Editing an antibody against a bacterial DUF3303 domain-containing protein

The starting design is an antibody Fv whose loops lie across helices, strands and loops of a bacterial DUF3303 domain-containing protein.

The target sequence: MKYMIIERYRPGRVKEIYERFDAKGRMMPEGVKYIGSWINTDVTVCYQLMESDSEEKLQEWIRCWSDLVDFEIVPVISSATARGKVFTK

The starting antibody: VH: EVKLVESGGGLVQPGGSLRLACATSGFTLSFYAISWVRQPPGKALEWLGFIFDPPNEVTTEYSASVKGRFTISRDNSQSSLYLQMNTLRAEDSATYYCARNRGYLAYILAYWGQGTLVTVSA VL: DIVMTQSPSSLAVSAGEKVTMNCKSSQSLLESGSKINYLAWYQQKPGQSPKLLIYWASTRQSGVPDRFTGSGSGTDFALTISSVQAEDLAVYYCKQYYSGMTFGGGTKLEIK

Backbone model:
């Protein structure tokens, strides 16, 4: 399933986030796939598209960052899928 | 069902030590941050710190009021956390709570134990 | 450190009345890029542990009745109960979580 992950960097922690990333990468467990991400121009919020086959694996990844980042997890579908869902009986 | 139960409170003399326990059930302990919060009788809540266990390291954070005197630890095999309190003072007298974070928000305390009372008195 | 000041320290209202209590922080809790206010509200009924009501200043926790509304931004925040019920007798705490965590002194709500 695809998820839009809204990563809200805690105030004052952004350099520490990038230092951890430089040292350890994203720390993705098996079964979690990074697709792409965008950061707002103030570098305080990251919108990251992910795919995971397990809630446990997604939570394993999130806990690597939860001291520095507040997460919001939004299940998402494509626009084409959404259109079909709206007009299907 | 998410459950937290504090224990180990009691009467202790100034300068003494006490170890509190927080028994957890109904969730995977290593996925969540657990905070300790205290409340002196008739007074406001005070956050003391939390422990958070990412896969590669244990993360702890302490308030300035207890840093160096209190230590938070955990035992995942027993689904338990501990608060080691050293060099106790009268102002440390309070009900002590453990609290688990809400989902993916480490600093939002959604589930609380019932508390255990610590009285520091000569 | 961020200081949290709540007012009034106590109040009494009749059931069915609207009540508003205030919380002020010594510095802004707003992250301007995300527009998130790092402010939460907790309810503590007599003899009970605290219960989360509101986070991000205005988002209700699951299971919290919609009569509870959080508002405000920056340094000034409010909790409003639109029609107070007997079970709302409690002390209400705001908490900043912008940097560490700091609770306010509380507002005690009594029902006449």

Numbering runs sequentially along each chain. Heavy-chain Phe31 rests on a target helix, heavy-chain Tyr104 pairs its backbone with target Phe71, and the light chain covers target Arg8, Pro11 and Thr44. All structures and outcomes here are computed, and none is confirmed by experiment. Each design is compared with the baseline, the best so far.

Heavy-chain Phe52 touches target Asp67, and heavy-chain Pro54 touches target Cys64. Where does Phe52His/Pro54Arg rank in predicted binding? Above the baseline, which it replaces. The histidine hydrogen-bonds to target Ser66, and heavy-chain Asp53 gains a salt bridge to target Arg63. These gains may outweigh placing the new arginine near positive target Arg20 and Lys24.

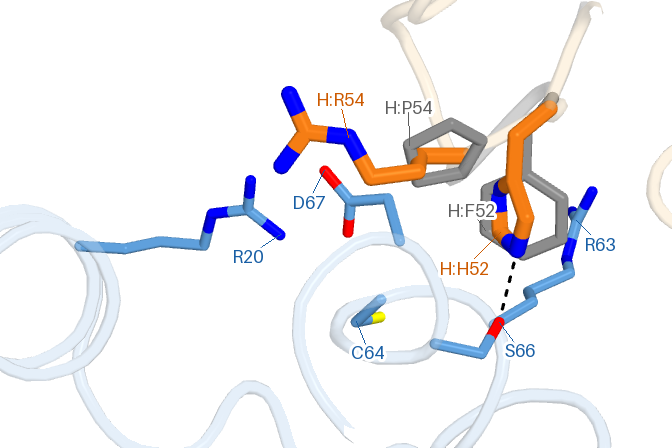
Heavy-chain Phe52His/Pro54Arg, old side chains gray and new orange, with target Arg20, Arg63, Cys64, Ser66 and Asp67 in blue. Only one of the repeated predictions is pictured each time, with dashes for its possible hydrogen bonds; only those that persist from model to model count as bonds in the text.

Heavy-chain Tyr104 hydrogen-bonds to target Glu55 and nestles among Gln59, Ile62, Phe71 and Ile73. Does Tyr104Asn bind more or less avidly? Less avidly, the prediction says. The backbone pairing survives, but contact with target Glu55, Gln59 and Ile73 goes, suggesting that this spot needs the large ring.

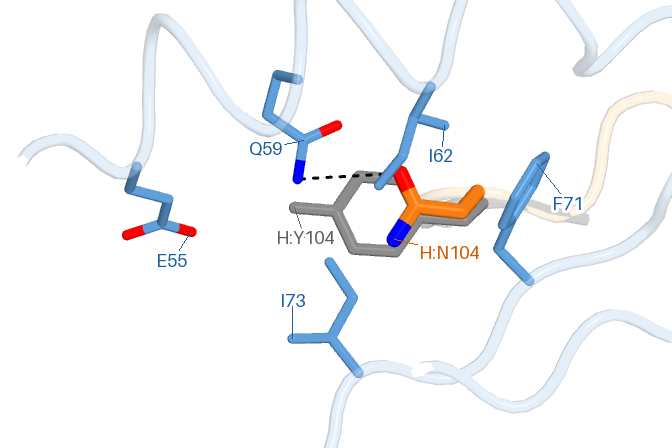
Heavy-chain Tyr104Asn with target Glu55, Ile62, Phe71 and Ile73.

Heavy-chain Asp53 pairs with target Arg63, while heavy-chain Pro55 lies against that arginine and target Cys64. How does predicted affinity change with Asp53Gln/Pro55Asp? It falls steeply. Both new residues merely graze the target. Losing the salt bridge is a plausible cause, although heavy-chain Arg54 gains one with target Asp67.

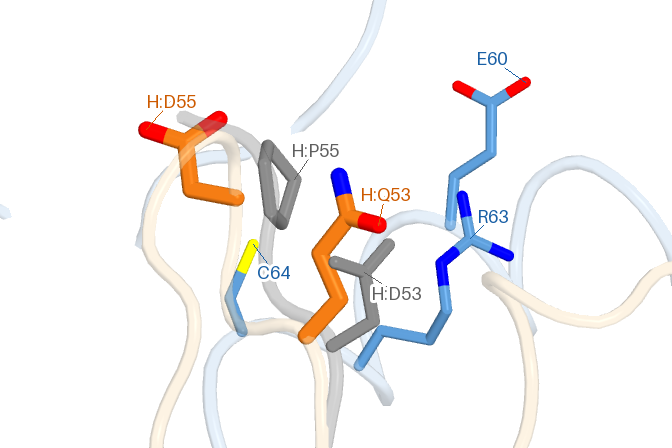
Heavy-chain Asp53Gln/Pro55Asp with target Arg63 and Cys64.

Heavy-chain Thr59 meets target Asp67, and heavy-chain Tyr107 meets target Arg10. Does Thr59His/Tyr107Asp qualify as an improvement? It doesn't; predicted binding drops sharply. The complex cannot be modelled reliably, so no contacts explain the drop.

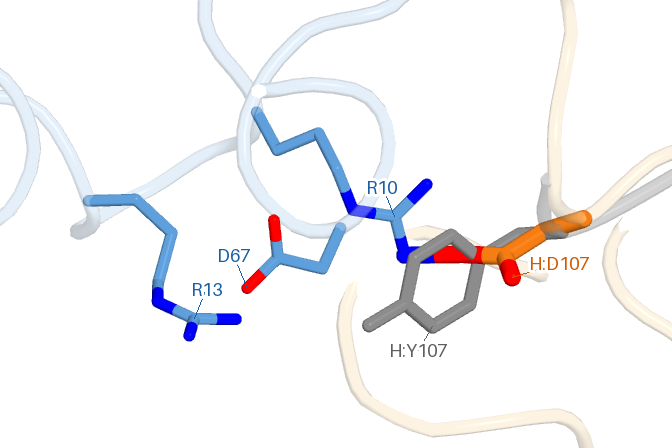
Heavy-chain Tyr107Asp with target Arg10, Arg13 and Asp67.

Light-chain Ile36 leans on target Arg8. What is the expected outcome of Ile36Lys? Probably improved binding, and the edit joins the baseline. Lysine keeps the contact despite the like charges, and light-chain Trp56 gains contact with target Asp70. The benefit may be indirect, since charge alone suggests the opposite result.

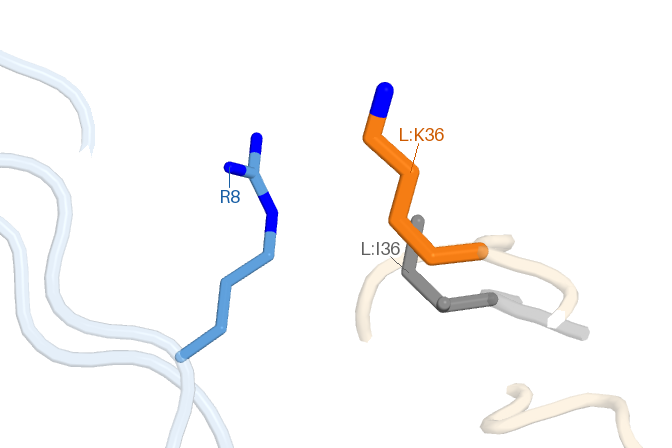
Light-chain Ile36Lys with target Arg8.

Heavy-chain Ala33 has no lasting target contact, while heavy-chain Pro55 touches target Arg63 and Cys64. Does Ala33Val/Pro55Gly make a stronger partner? Yes, by prediction, and both edits carry forward. Valine makes no consistent contact and glycine very little, but heavy-chain His52 now bonds to the backbone of target Arg63, and heavy-chain Ala106 and Tyr107 settle against target Ser66 and Asp67. Perhaps the loops seat better.

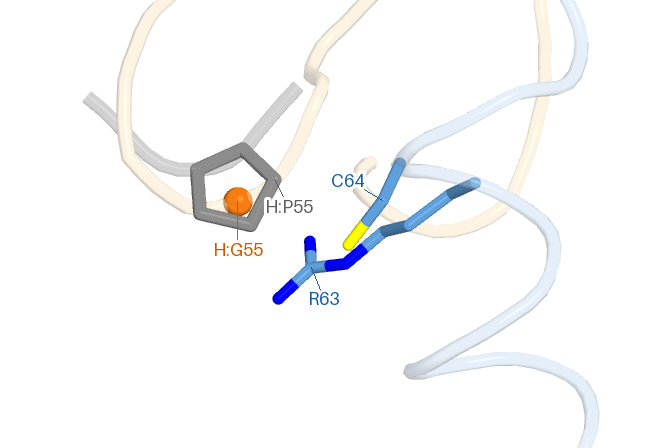
Heavy-chain Pro55Gly with target Arg63 and Cys64.

Besides that backbone bond, heavy-chain His52 fits against target Ser66 and Asp67. Where does His52Arg rank? Far below the baseline in predicted binding. Arginine keeps the bond and adds a salt bridge to target Asp67, but approaches positive target Arg20, while heavy-chain Tyr107 loses its packing against the aspartate. Repulsion or crowding may be responsible.

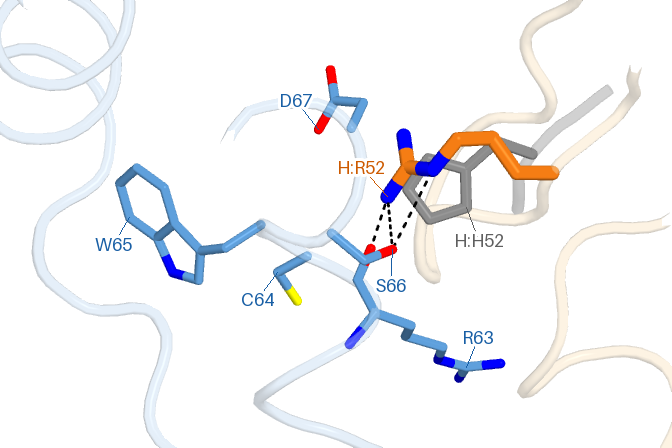
Heavy-chain His52Arg with target Arg63, Ser66 and Asp67.

Heavy-chain Tyr107 spans target Arg10 and Asp67, and light-chain Ser99 brushes the same arginine. Is binding more or less avid after Tyr107Ser/Ser99Arg? Much less, as modelled. The new serine hydrogen-bonds to target Arg10 but misses Asp67, and the new arginine finds no stable partner. The missing ring may explain much of this.

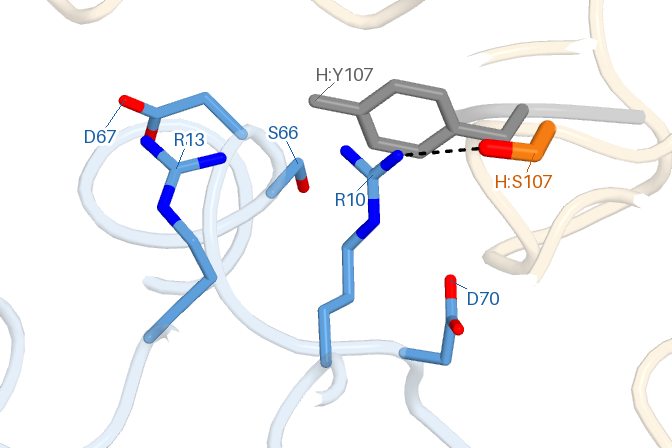
Heavy-chain Tyr107Ser with target Arg10 and Asp67.

Heavy-chain Leu105 rests on target Asp70, and the backbone of light-chain Tyr97 bonds to target Arg10. What happens to predicted affinity with Leu105Lys/Tyr97Glu? It falls a long way. Both contacts persist, and lysine adds a bond to the backbone of target Phe71. Partly burying two new charges may be costly.

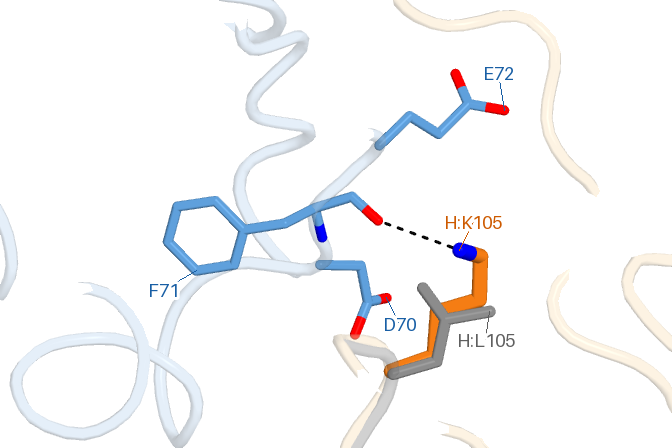
Heavy-chain Leu105Lys with target Asp70 and Phe71.

Heavy-chain Phe31 covers target Glu56, Gln59, Glu60 and Arg63, while heavy-chain Tyr107 bonds to the backbone of target Asp67. Does Phe31Trp/Tyr107Trp earn a place? No, predicted binding goes down. The first tryptophan loses target Glu60 and the second loses Asp67, so larger rings seem to fit less well.

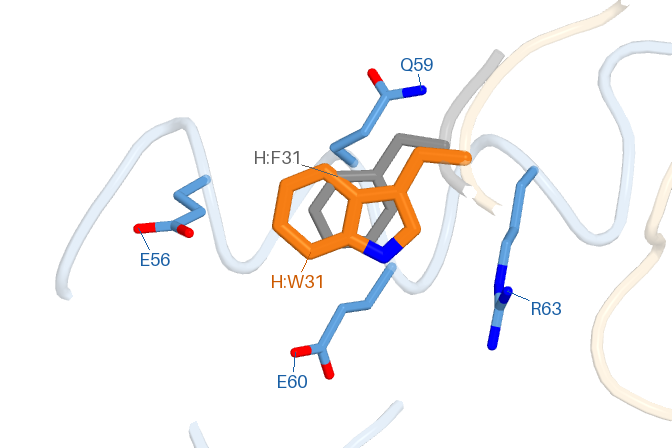
Heavy-chain Phe31Trp with target Glu56, Gln59, Glu60 and Arg63.

With heavy-chain Phe31 on that helix and light-chain Ser99 skimming target Arg10, what should we expect of Phe31Leu/Ser99Gly? Predicted binding is about unchanged, and the baseline stays. Leucine still covers target Gln59, Glu60 and Arg63, which may suffice, and glycine remains peripheral.

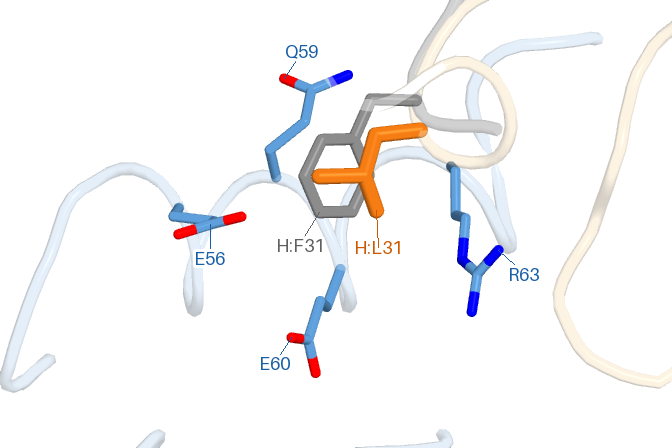
Heavy-chain Phe31Leu with target Gln59, Glu60 and Arg63.

Light-chain Gly33 grazes target Asn40, Asp42 and Thr44, and light-chain Trp56 lies against target Arg8 and Asp70. Does Gly33Lys/Trp56Arg give a stronger partner? No, a far weaker one is predicted. Lysine reaches target Asp42 and Thr44, but the tryptophan's packing gives way to a positive charge beside target Arg8, probably a poor trade.

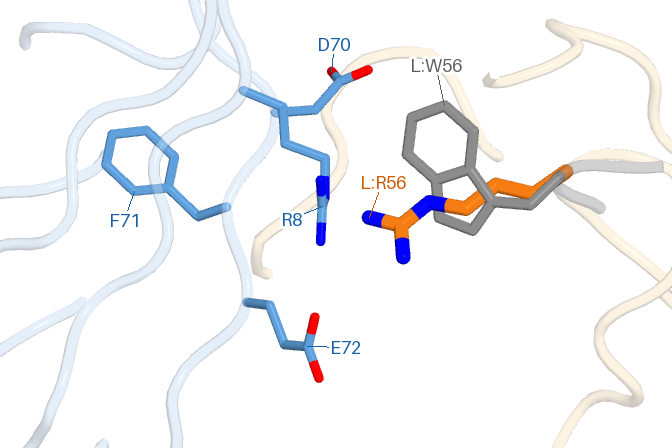
Light-chain Trp56Arg with target Arg8 and Asp70.

Light-chain Ser34 sits at the fringe of target Arg8, Asn40, Thr44 and Val45. How does Ser34Thr rank? About level in predicted binding, so it is not kept. Threonine presses on target Arg8 and Val45, but light-chain Glu31 loses its bond to target Thr44, perhaps cancelling the gain.

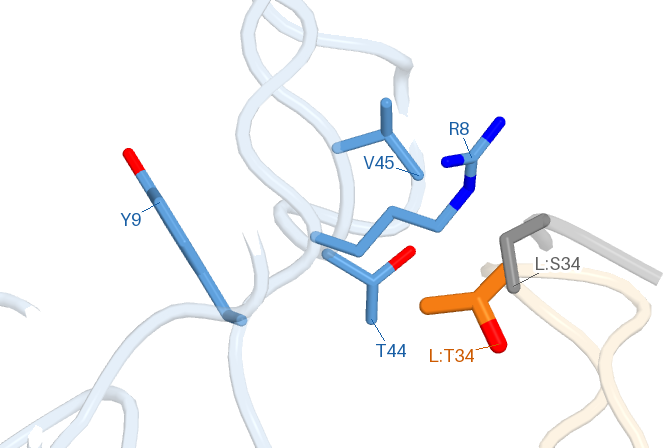
Light-chain Ser34Thr with target Arg8, Thr44 and Val45.

Light-chain Ser99 only just reaches target Arg10. Does Ser99Pro bind more or less avidly? Less avidly, by computation. The contacts look the same and do not explain it, though proline may constrain the loop.

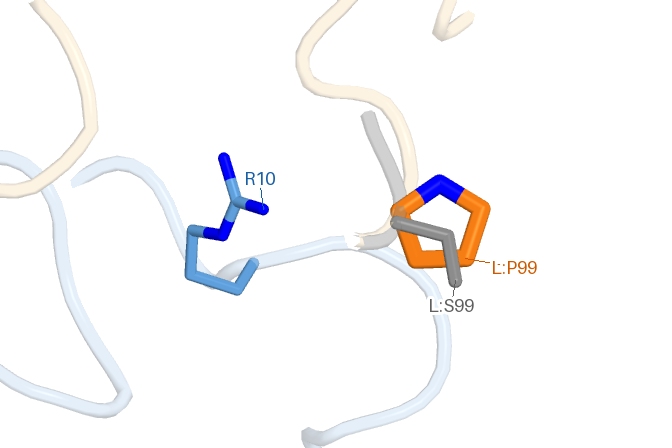
Light-chain Ser99Pro with target Arg10.

Heavy-chain Phe31 covers the helix around target Gln59, and heavy-chain Tyr107 links target Arg10 and Asp67. How does predicted affinity respond to Phe31Asn/Tyr107His? It falls. Asparagine hydrogen-bonds to target Glu56 and histidine to target Arg10, but their contacts with target Glu60, Arg63 and Asp67 vanish. New bonds apparently fail to repay lost packing.

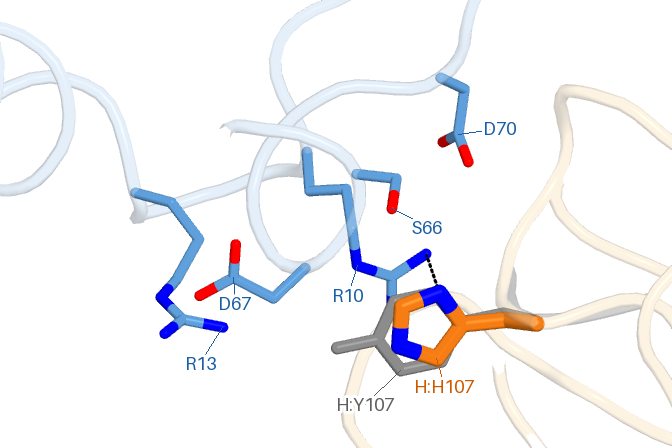
Heavy-chain Tyr107His with target Arg10 and Asp67.

Heavy-chain His52 bonds to the backbone of target Arg63, and heavy-chain Leu105 touches target Asp70. Does His52Tyr/Leu105His qualify for keeping? It doesn't; modelled binding drops greatly. The new histidine bonds to the backbone of target Phe71, but both old contacts go and heavy-chain Tyr107 releases target Asp67, suggesting a wider disturbance.

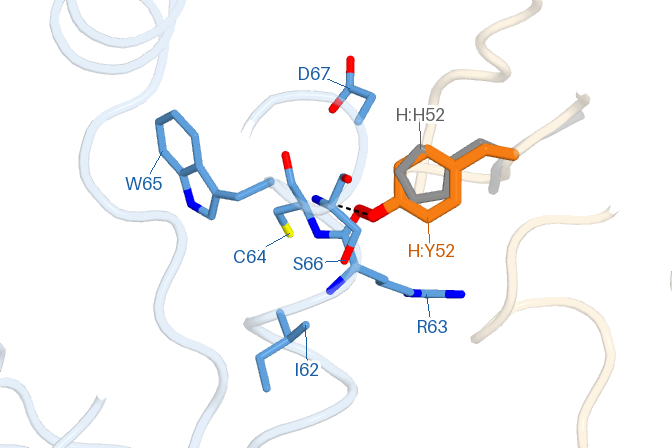
Heavy-chain His52Tyr with target Arg63, Ser66 and Asp67.

Heavy-chain Phe31 sits on the target helix, and light-chain Tyr97 holds target Arg10 through its own backbone. What is expected of Phe31Leu/Tyr97Ala? Probably much diminished binding. That backbone bond remains, but heavy-chain Tyr104 loses target Glu55. Since Phe31Leu is tolerated in another pairing, suspicion falls on removing the light-chain ring, which may brace the loops.

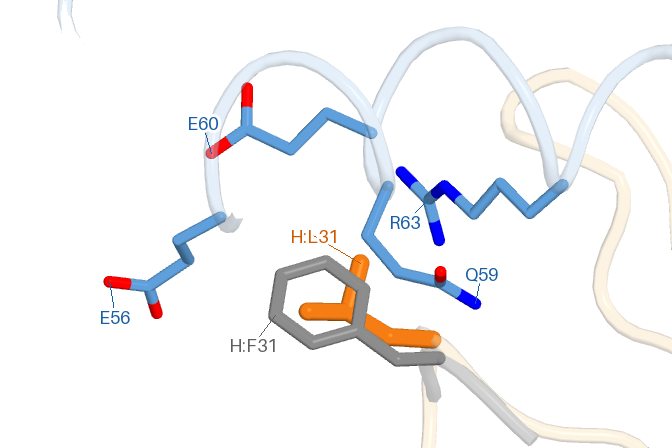
Heavy-chain Phe31Leu with target Glu56, Gln59, Glu60 and Arg63.

Heavy-chain Tyr107 lies against target Arg10 and Asp67. Does Tyr107Thr alone make a stronger partner? No, a weaker one is predicted. Threonine hardly reaches the arginine and misses the aspartate. Heavy-chain Glu61 gains a salt bridge to target Arg10, apparently too little to replace the tyrosine's reach.

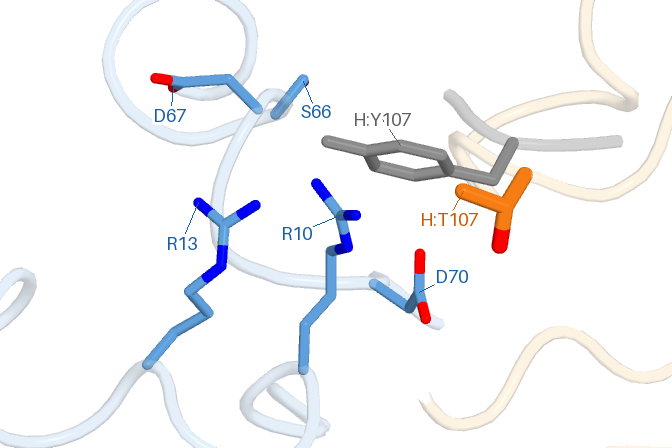
Heavy-chain Tyr107Thr with target Arg10 and Asp67.

The best design carries heavy-chain Ala33Val/Phe52His/Pro54Arg/Pro55Gly and light-chain Ile36Lys. It is predicted to bind far better than the start, with a confidently modelled interface.

Its sequence: VH: EVKLVESGGGLVQPGGSLRLACATSGFTLSFYVISWVRQPPGKALEWLGFIHDRGNEVTTEYSASVKGRFTISRDNSQSSLYLQMNTLRAEDSATYYCARNRGYLAYILAYWGQGTLVTVSA VL: DIVMTQSPSSLAVSAGEKVTMNCKSSQSLLESGSKKNYLAWYQQKPGQSPKLLIYWASTRQSGVPDRFTGSGSGTDFALTISSVQAEDLAVYYCKQYYSGMTFGGGTKLEIK

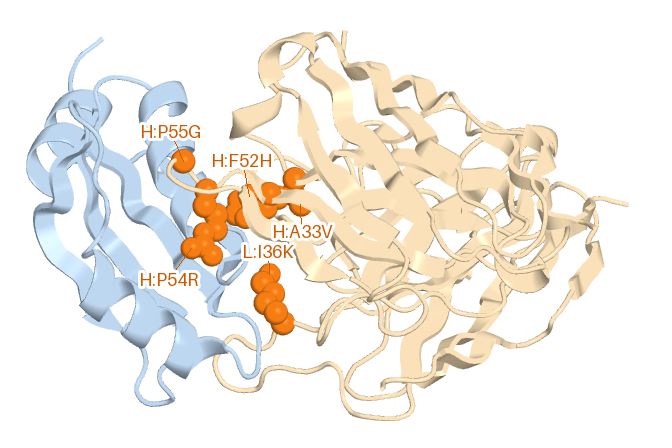
The final complex, target pale blue and antibody pale orange, with side chains that differ from the start as orange spheres.

What does this target want from a binder? The predictions favor two heavy-chain tyrosines: Tyr104 filling the space by target Ile62, Phe71 and Ile73 while bonding to Glu55, and Tyr107 spanning target Arg10 and Asp67. Around target Arg63, they favor a compact hydrogen-bonding histidine at heavy-chain 52 and, judging from paired edits, aspartate at 53, phenylalanine or leucine at 31, and glycine at 55 together with valine at 33.

Paired edits also suggest keeping heavy-chain Leu105 and light-chain Trp56 against target Asp70, and the ring of light-chain Tyr97. Beside target Arg8, lysine is favored over isoleucine at light-chain 36, so like charge alone does not rule an edit out. The predictions argue against arginine at heavy-chain 52, proline at light-chain 99, shrinking the central tyrosines, and giving up broad packing for an extra hydrogen bond.